Client: The target is a BON domain-containing protein from Actinomycetes: MPEATYQVRVSGVIPDELLAELHDLTVSVEPPETVLHGSLPDQSAVVGLISRIHGLGLRLIEVRRLPAPEGPGGF

The starting nanobody, numbered sequentially along its chain, is: QLQLVESGGGLVQAGGSMRLSCAASGFTANMIVGWHRQAPGKQRELVAKIRLVSEYYDDSVKGRFTISRDNTKNTVYLQMNSLKVEDTAVYYCAAKTYTKIVTLIYWGQGTQVTVSS

Here is the predicted structure of the unmutated complex.
């Protein structure tokens, strides 16, 4: 699977321990949820992120693969 | 964790004015703070943003809306004048900052603005 843009939604707040691992991602805090989005190099990276989220006891809500990078226009 | 609380929305007649407030627990000097809006059936769009003293406005609101920041109150305002029916939307405050590794964006829950003819 080639590099692609993903959106990963979790319940609650991302702990500093995980934030330190999220190179070049955007973290959007939308209480009571947090959204991680950006580019991941392959499916192994996606599975790794999901496994890390689960291992930290965070509740995964949604994983979405996007056809192109998204963000608020010019923000 | 930064919390943003919008206030000031409501019902207003076309041609009227309204001021939105975004109160925060604390803004750092390098944060970009912006107002976005989302009308029914449309995507959320940037309306205005402020960083330090630099201001940006979407073309649809230039000359009518003014963003400002009161550092003593940790509050950002959106003054909306000459309101039009098409300005009807839920207005969201957002604050963007960077760490060494990630971009962080904090969102408020939104305040409804309804402009009637």
């Amino acid at each position: 699977m080639p590099e692609a843009t993903y959106q990963v939604r979790v319940s609650g707040v991302i702990p500093d321990e995980l934030l330190a691992e999220l190179h070049d991602l955007t973290v959007s805090v939308e209480p009571p949820e947090t959204v991680l989005h950006g580019s991941l190099p392959d499916q192994s990276a996606v599975v790794g992120l999901i496994s890390r989220i689960h291992g930290l006891g965070l509740r995964l809500i949604e994983v979405r693969r996007l056809p192109a990078p998204e963000g608020p226009g010019g923000f | 964790q930064l919390q943003l609380v919008e206030s000031g929305g409501g019902l207003v007649q076309a041609g009227g004015s309204m001021r939105l407030s975004c109160a925060a627990s604390g803004f750092t000097a390098n944060m970009i703070v912006g107002w976005h809006r989302q009308a029914p059936g449309k995507q959320r769009e940037l309306v205005a943003k402020i960083r330090l003293v630099s201001e940006y406005y979407d073309d649809s609101v230039k000359g009518r809306f003014t963003i400002s920041r009161d550092n003593t109150k940790n509050t950002v305002y959106l003054q909306m004048n000459s309101l039009k029916v098409e300005d009807t939307a839920v207005y969201y405050c957002a604050a963007k900052t960077y760490t060494k590794i990630v971009t962080l964006i904090y969102w408020g829950q939104g305040t409804q603005v309804t402009v009637s003819s």

Consultant: Every structure and outcome here is predicted rather than measured.

Client: The first trial swaps binder Ile101 to Thr, in CDR3. What happens?

Consultant: It ranks far higher and becomes the parent. Isoleucine rests against target Ala20 and His23. Threonine gives up Ala20, keeps His23 and a backbone hydrogen bond with Asp24, and adds a hydrogen bond to the Leu22 backbone. A small polar side chain probably suits this loop's exposed backbone.

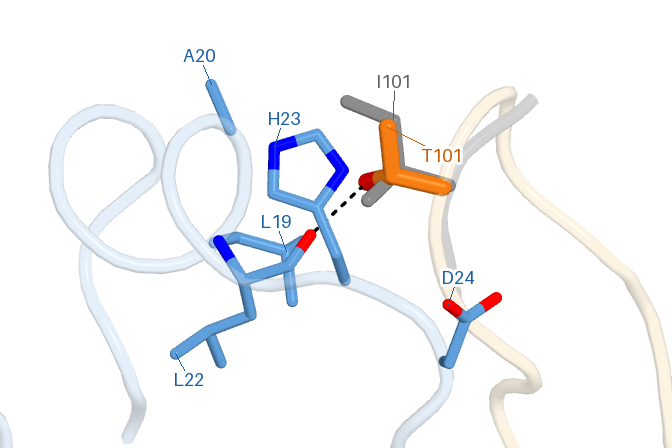
Ile101 to Thr beside target Ala20, Leu22, His23 and Asp24, with the old side chain gray, the new one orange and target residues blue. Each close-up shows one of several predicted models, with close polar atoms joined by dashes; a bond that most other predictions lack is treated as absent in the text.

Client: What about Ile105 to Phe, further along CDR3?

Consultant: The modelled interface deteriorates sharply. Isoleucine lies against target Thr26 and Phe75. The ring keeps both and reaches Ser28 and Pro72, but binder Lys49 and Lys96 lose their hydrogen bonds to the backbone of target Gly74 and Phe75. The extra bulk may displace the target's tail.

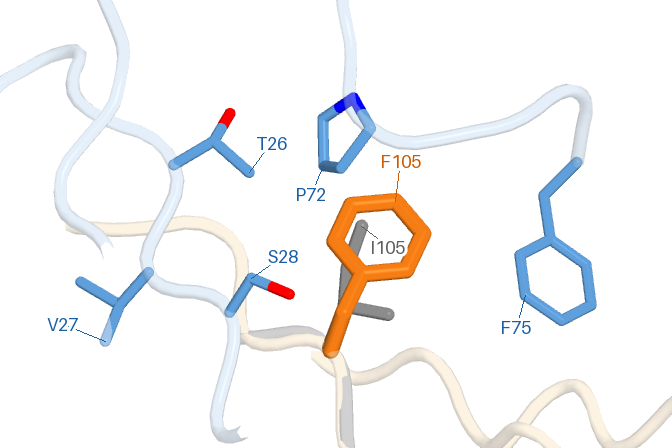
Ile105 to Phe among target Thr26, Ser28, Pro72 and Phe75.

Client: And Ile105 to His?

Consultant: That comes out far behind, with no reliable binding arrangement. A polar ring may be a poor substitute for hydrocarbon beside target Phe75.

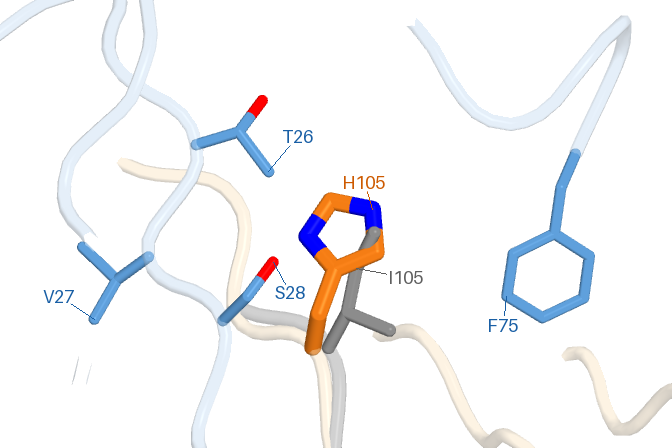
Ile105 to His, overlaid on the parent's pose, near target Thr26 and Phe75.

Client: Next door, how does Tyr106 to Phe fare?

Consultant: It ranks about level, so the parent stays. Either ring leans on target Val29, suggesting that the hydroxyl contributes little.

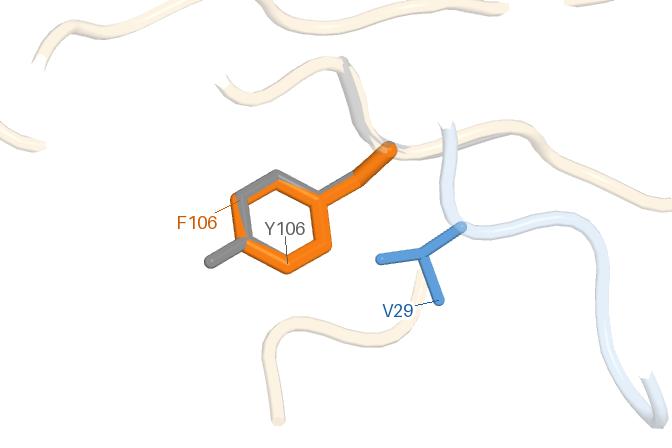
Tyr106 to Phe beside target Val29.

Client: Suppose Thr103 to Glu comes with Ile105 to Met, both in CDR3.

Consultant: Together they are predicted to destabilize the complex greatly. In the parent, these positions pair backbone to backbone with the target strand at Leu25, Val27 and Val29; the variant cannot be placed with confidence. Both swaps remove beta-branched side chains, which favor a strand shape, but neither can be blamed alone.

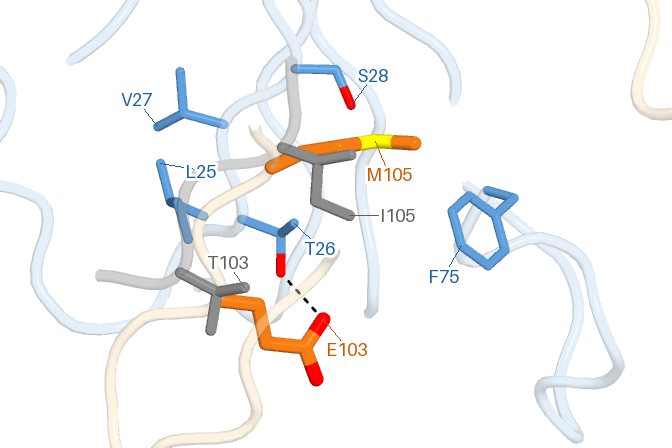
Thr103 to Glu and Ile105 to Met along target Leu25 through Ser28, with Phe75.

Client: What of Gly34 to Arg in CDR1, with Ala95 to Asp in CDR3?

Consultant: The pair ranks much lower, and its docking is uncertain. Both original residues are tiny and only graze target Phe75. Larger, charged replacements might crowd that site or disturb the nanobody's fold.

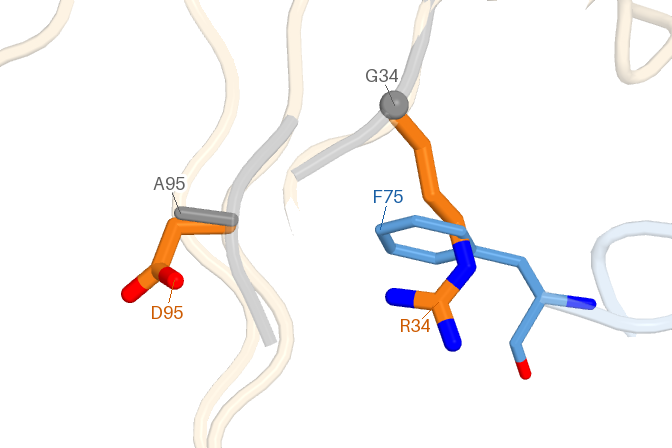
Gly34 to Arg and Ala95 to Asp, overlaid on the parent's pose, near target Phe75.

Client: How does Ile105 to Leu compare?

Consultant: It comes out behind in the prediction. Leucine preserves the backbone pairing and the contact with target Phe75, but trades Thr26 for Ser28 and Pro72. Since size and greasiness hardly change, side-chain shape seems to matter.

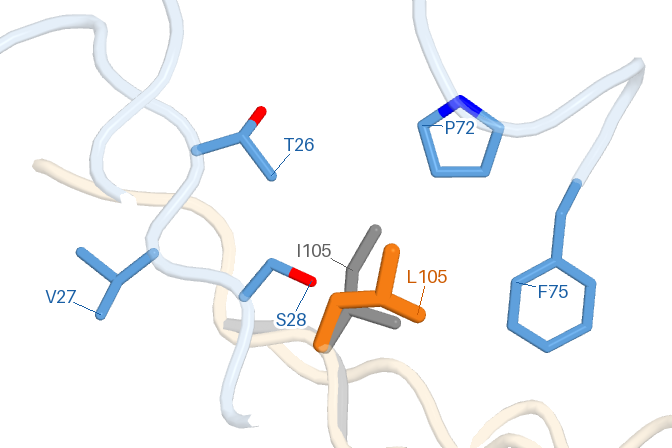
Ile105 to Leu among target Thr26, Ser28, Pro72 and Phe75.

Client: And Tyr98 to His with Lys100 to Tyr, earlier in CDR3?

Consultant: The modelled interface improves, and both swaps join the parent. Lys100 has no stable partner on the target, whereas Tyr100 hydrogen-bonds to Asp16 and lies across Asp16, Leu19 and Ala20 of the target helix. A ring with a hydroxyl suits that partly greasy, partly charged surface. Position 98 makes no lasting target contact before or after, though this trial cannot separate the two contributions.

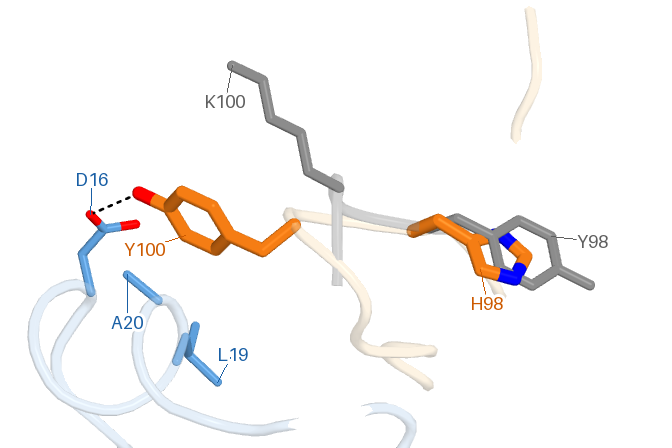
Tyr98 to His and Lys100 to Tyr, with target Asp16, Leu19 and Ala20.

Client: What if Ile105 to Leu and Tyr106 to Phe are combined on this parent?

Consultant: They are predicted to diminish binding greatly. The parent's residues touch target Thr26, Val29, Pro72 and Phe75, but the variant has no dependable pose to compare. The single swaps cast suspicion on leucine without explaining the size of the drop.

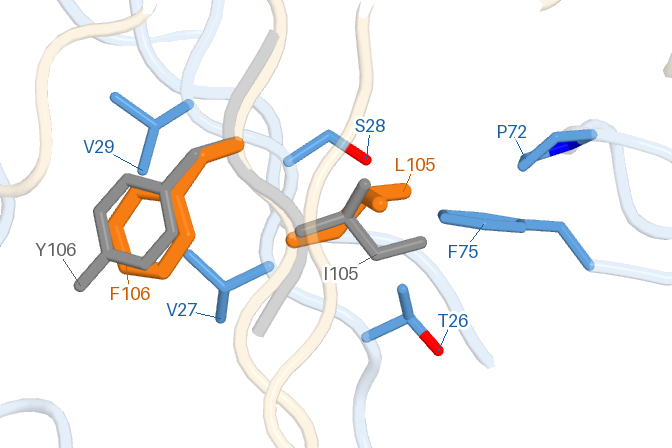
Ile105 to Leu and Tyr106 to Phe, overlaid on the parent's pose, near target Thr26, Val29 and Phe75.

Client: How about Lys96 to Tyr, near the start of CDR3?

Consultant: That ranks lower. Lysine both lies against target Phe75 and hydrogen-bonds to its backbone, while tyrosine holds no steady contact. Binder His36 and Ala94 also lose Phe75, so the flexible, positive lysine probably helps seat the target's terminal residue.

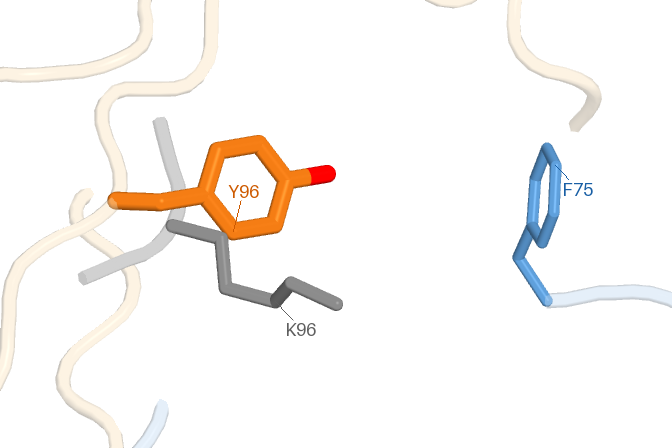
Lys96 to Tyr beside target Phe75.

Client: What does His98 to Leu do?

Consultant: It falls far behind in the prediction. Neither side chain steadily touches the target, so direct contacts don't explain this. Binder Tyr100 loses its hydrogen bond to target Asp16, which may reflect a change in loop shape.

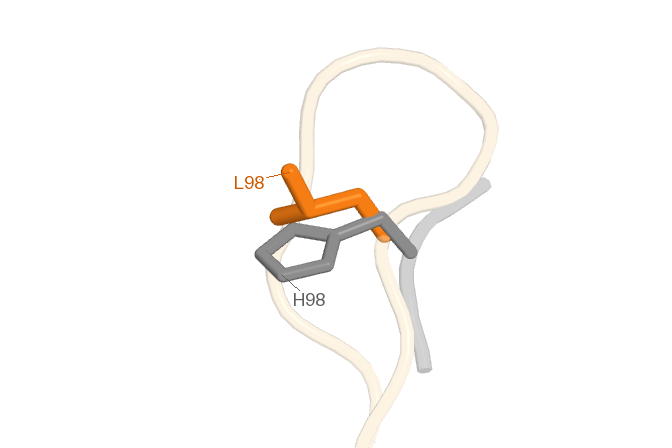
His98 to Leu, with no target residue close enough to be drawn.

Client: And Val102 to Tyr, in the middle of CDR3?

Consultant: The swap is predicted to destabilize the complex severely, leaving no trustworthy pose. Valine nestles against target Leu22 and Val27, a hydrophobic spot that may be too tight for tyrosine.

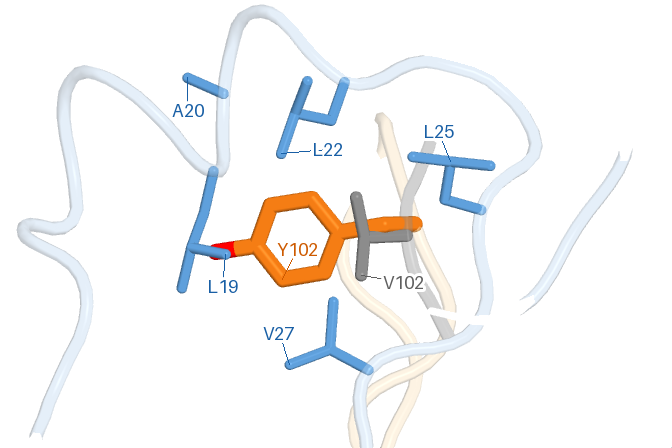
Val102 to Tyr among target Leu19, Leu22, Leu25 and Val27.

Client: Another CDR3 trial pairs Thr99 to Trp with Ile105 to Val. How does it go?

Consultant: It ranks far lower. Threonine only brushes target Leu19; tryptophan covers Asp16 and Leu19, and binder Tyr100 loses its hold on both. Meanwhile, the shorter valine keeps target Phe75 but loses Thr26 and Pro72. Competition between the rings, thinner packing at 105, or both could be responsible.

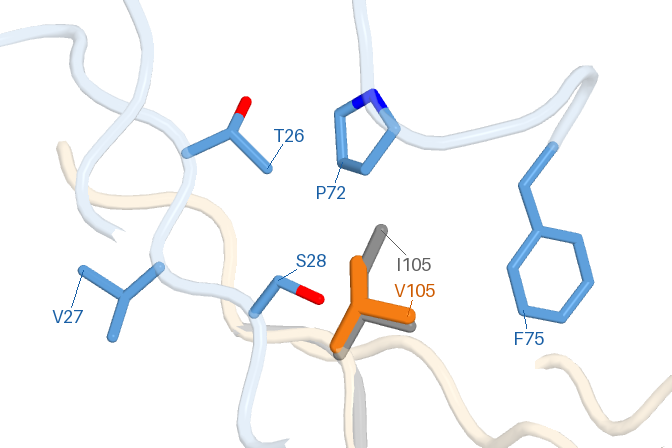
Ile105 to Val near target Thr26, Pro72 and Phe75.

Client: What about Thr103 to Ser alone?

Consultant: The modelled interface deteriorates greatly. Threonine sits against target Thr26 and pairs with the backbone of Leu25 and Val27, and serine sustains none of this. The missing methyl group may supply both packing and a preference for the extended shape that pairing requires.

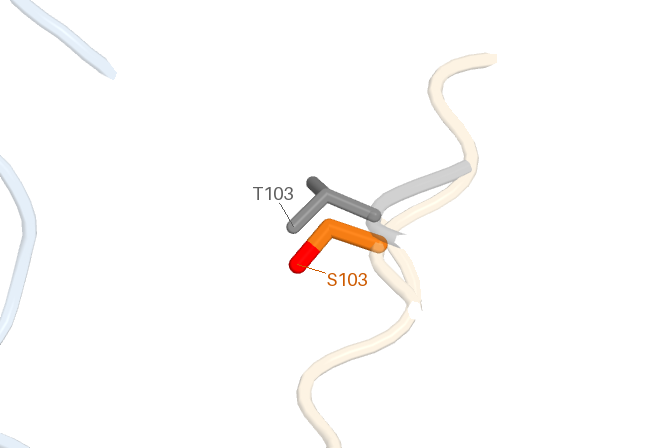
Thr103 to Ser, with the old binder overlaid on the new pose and no target residue close enough to be drawn.

Client: And its neighbor, Leu104 to Tyr?

Consultant: That comes out far behind, without a convincing placement. Leucine meets target Val27, where a longer, rigid ring with a polar tip may not fit.

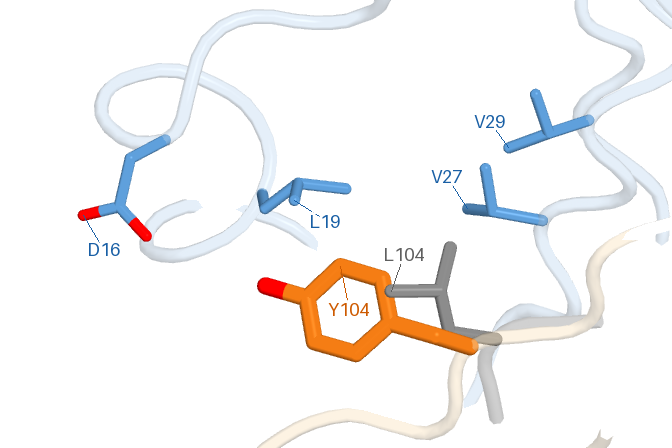
Leu104 to Tyr, overlaid on the parent's pose, near target Leu19, Val27 and Val29.

Client: How does Thr99 to Arg fare?

Consultant: It is predicted to boost binding and is carried forward. Where threonine merely skims target Leu19, arginine forms a salt bridge with Asp16, and binder Tyr100 keeps its contacts. Binder Val102 and Leu104 also close against target Leu19. A long, positive side chain can apparently reach the acid without displacing its neighbor.

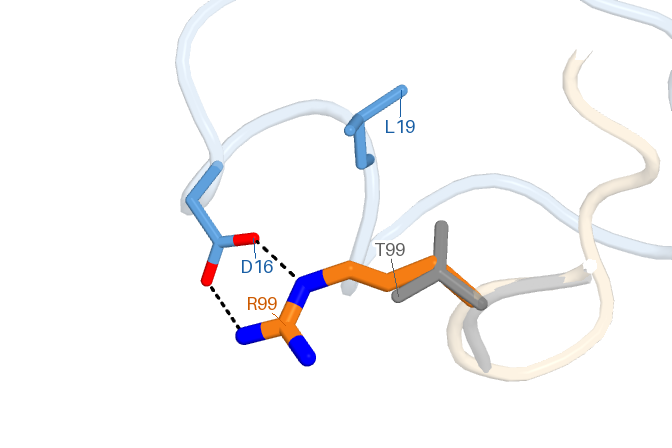
Thr99 to Arg beside target Asp16 and Leu19.

Client: Which design is best overall?

Consultant: The one combining Tyr98 to His, Thr99 to Arg, Lys100 to Tyr and Ile101 to Thr, which ranks far higher than the start: QLQLVESGGGLVQAGGSMRLSCAASGFTANMIVGWHRQAPGKQRELVAKIRLVSEYYDDSVKGRFTISRDNTKNTVYLQMNSLKVEDTAVYYCAAKTHRYTVTLIYWGQGTQVTVSS

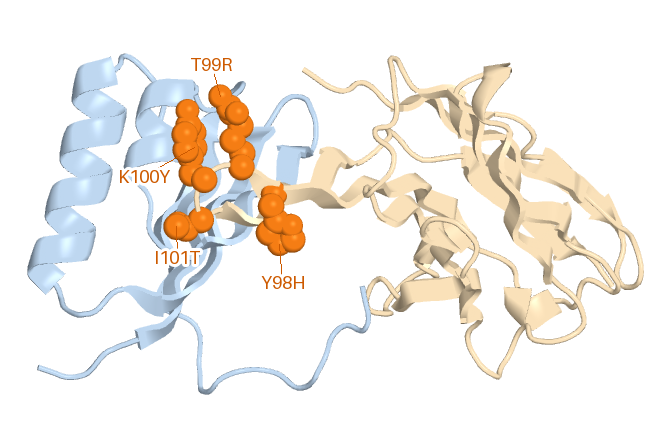
The whole final complex, with the target pale blue, the binder pale orange and side chains that differ from the start as orange spheres.

Client: So what does this target want from a binder?

Consultant: The predictions favor a binder strand whose backbone, at Thr103, Ile105 and Trp107, pairs with target Leu25, Val27 and Val29. They prefer beta-branched threonine at 103 and isoleucine at 105, with aliphatic Val102 and Leu104 facing the hydrophobic patch around target Leu19 and Val27. Either tyrosine or phenylalanine appears acceptable at 106.

Toward the target helix and adjoining loop, they favor positive Arg99 and aromatic Tyr100 at target Asp16, and small, polar Thr101 against exposed backbone. His98 seems to matter indirectly. Target Phe75 is best left cradled by binder Ile32, His36, Leu46, Ala94 and Ile105, with Lys49 and Lys96 bonding to the tail's backbone.

They argue against tyrosine at 96, 102 or 104, leucine at 98, and large charged residues at 34 and 95 together. Even conservative swaps at 103 and 105 are predicted to diminish binding.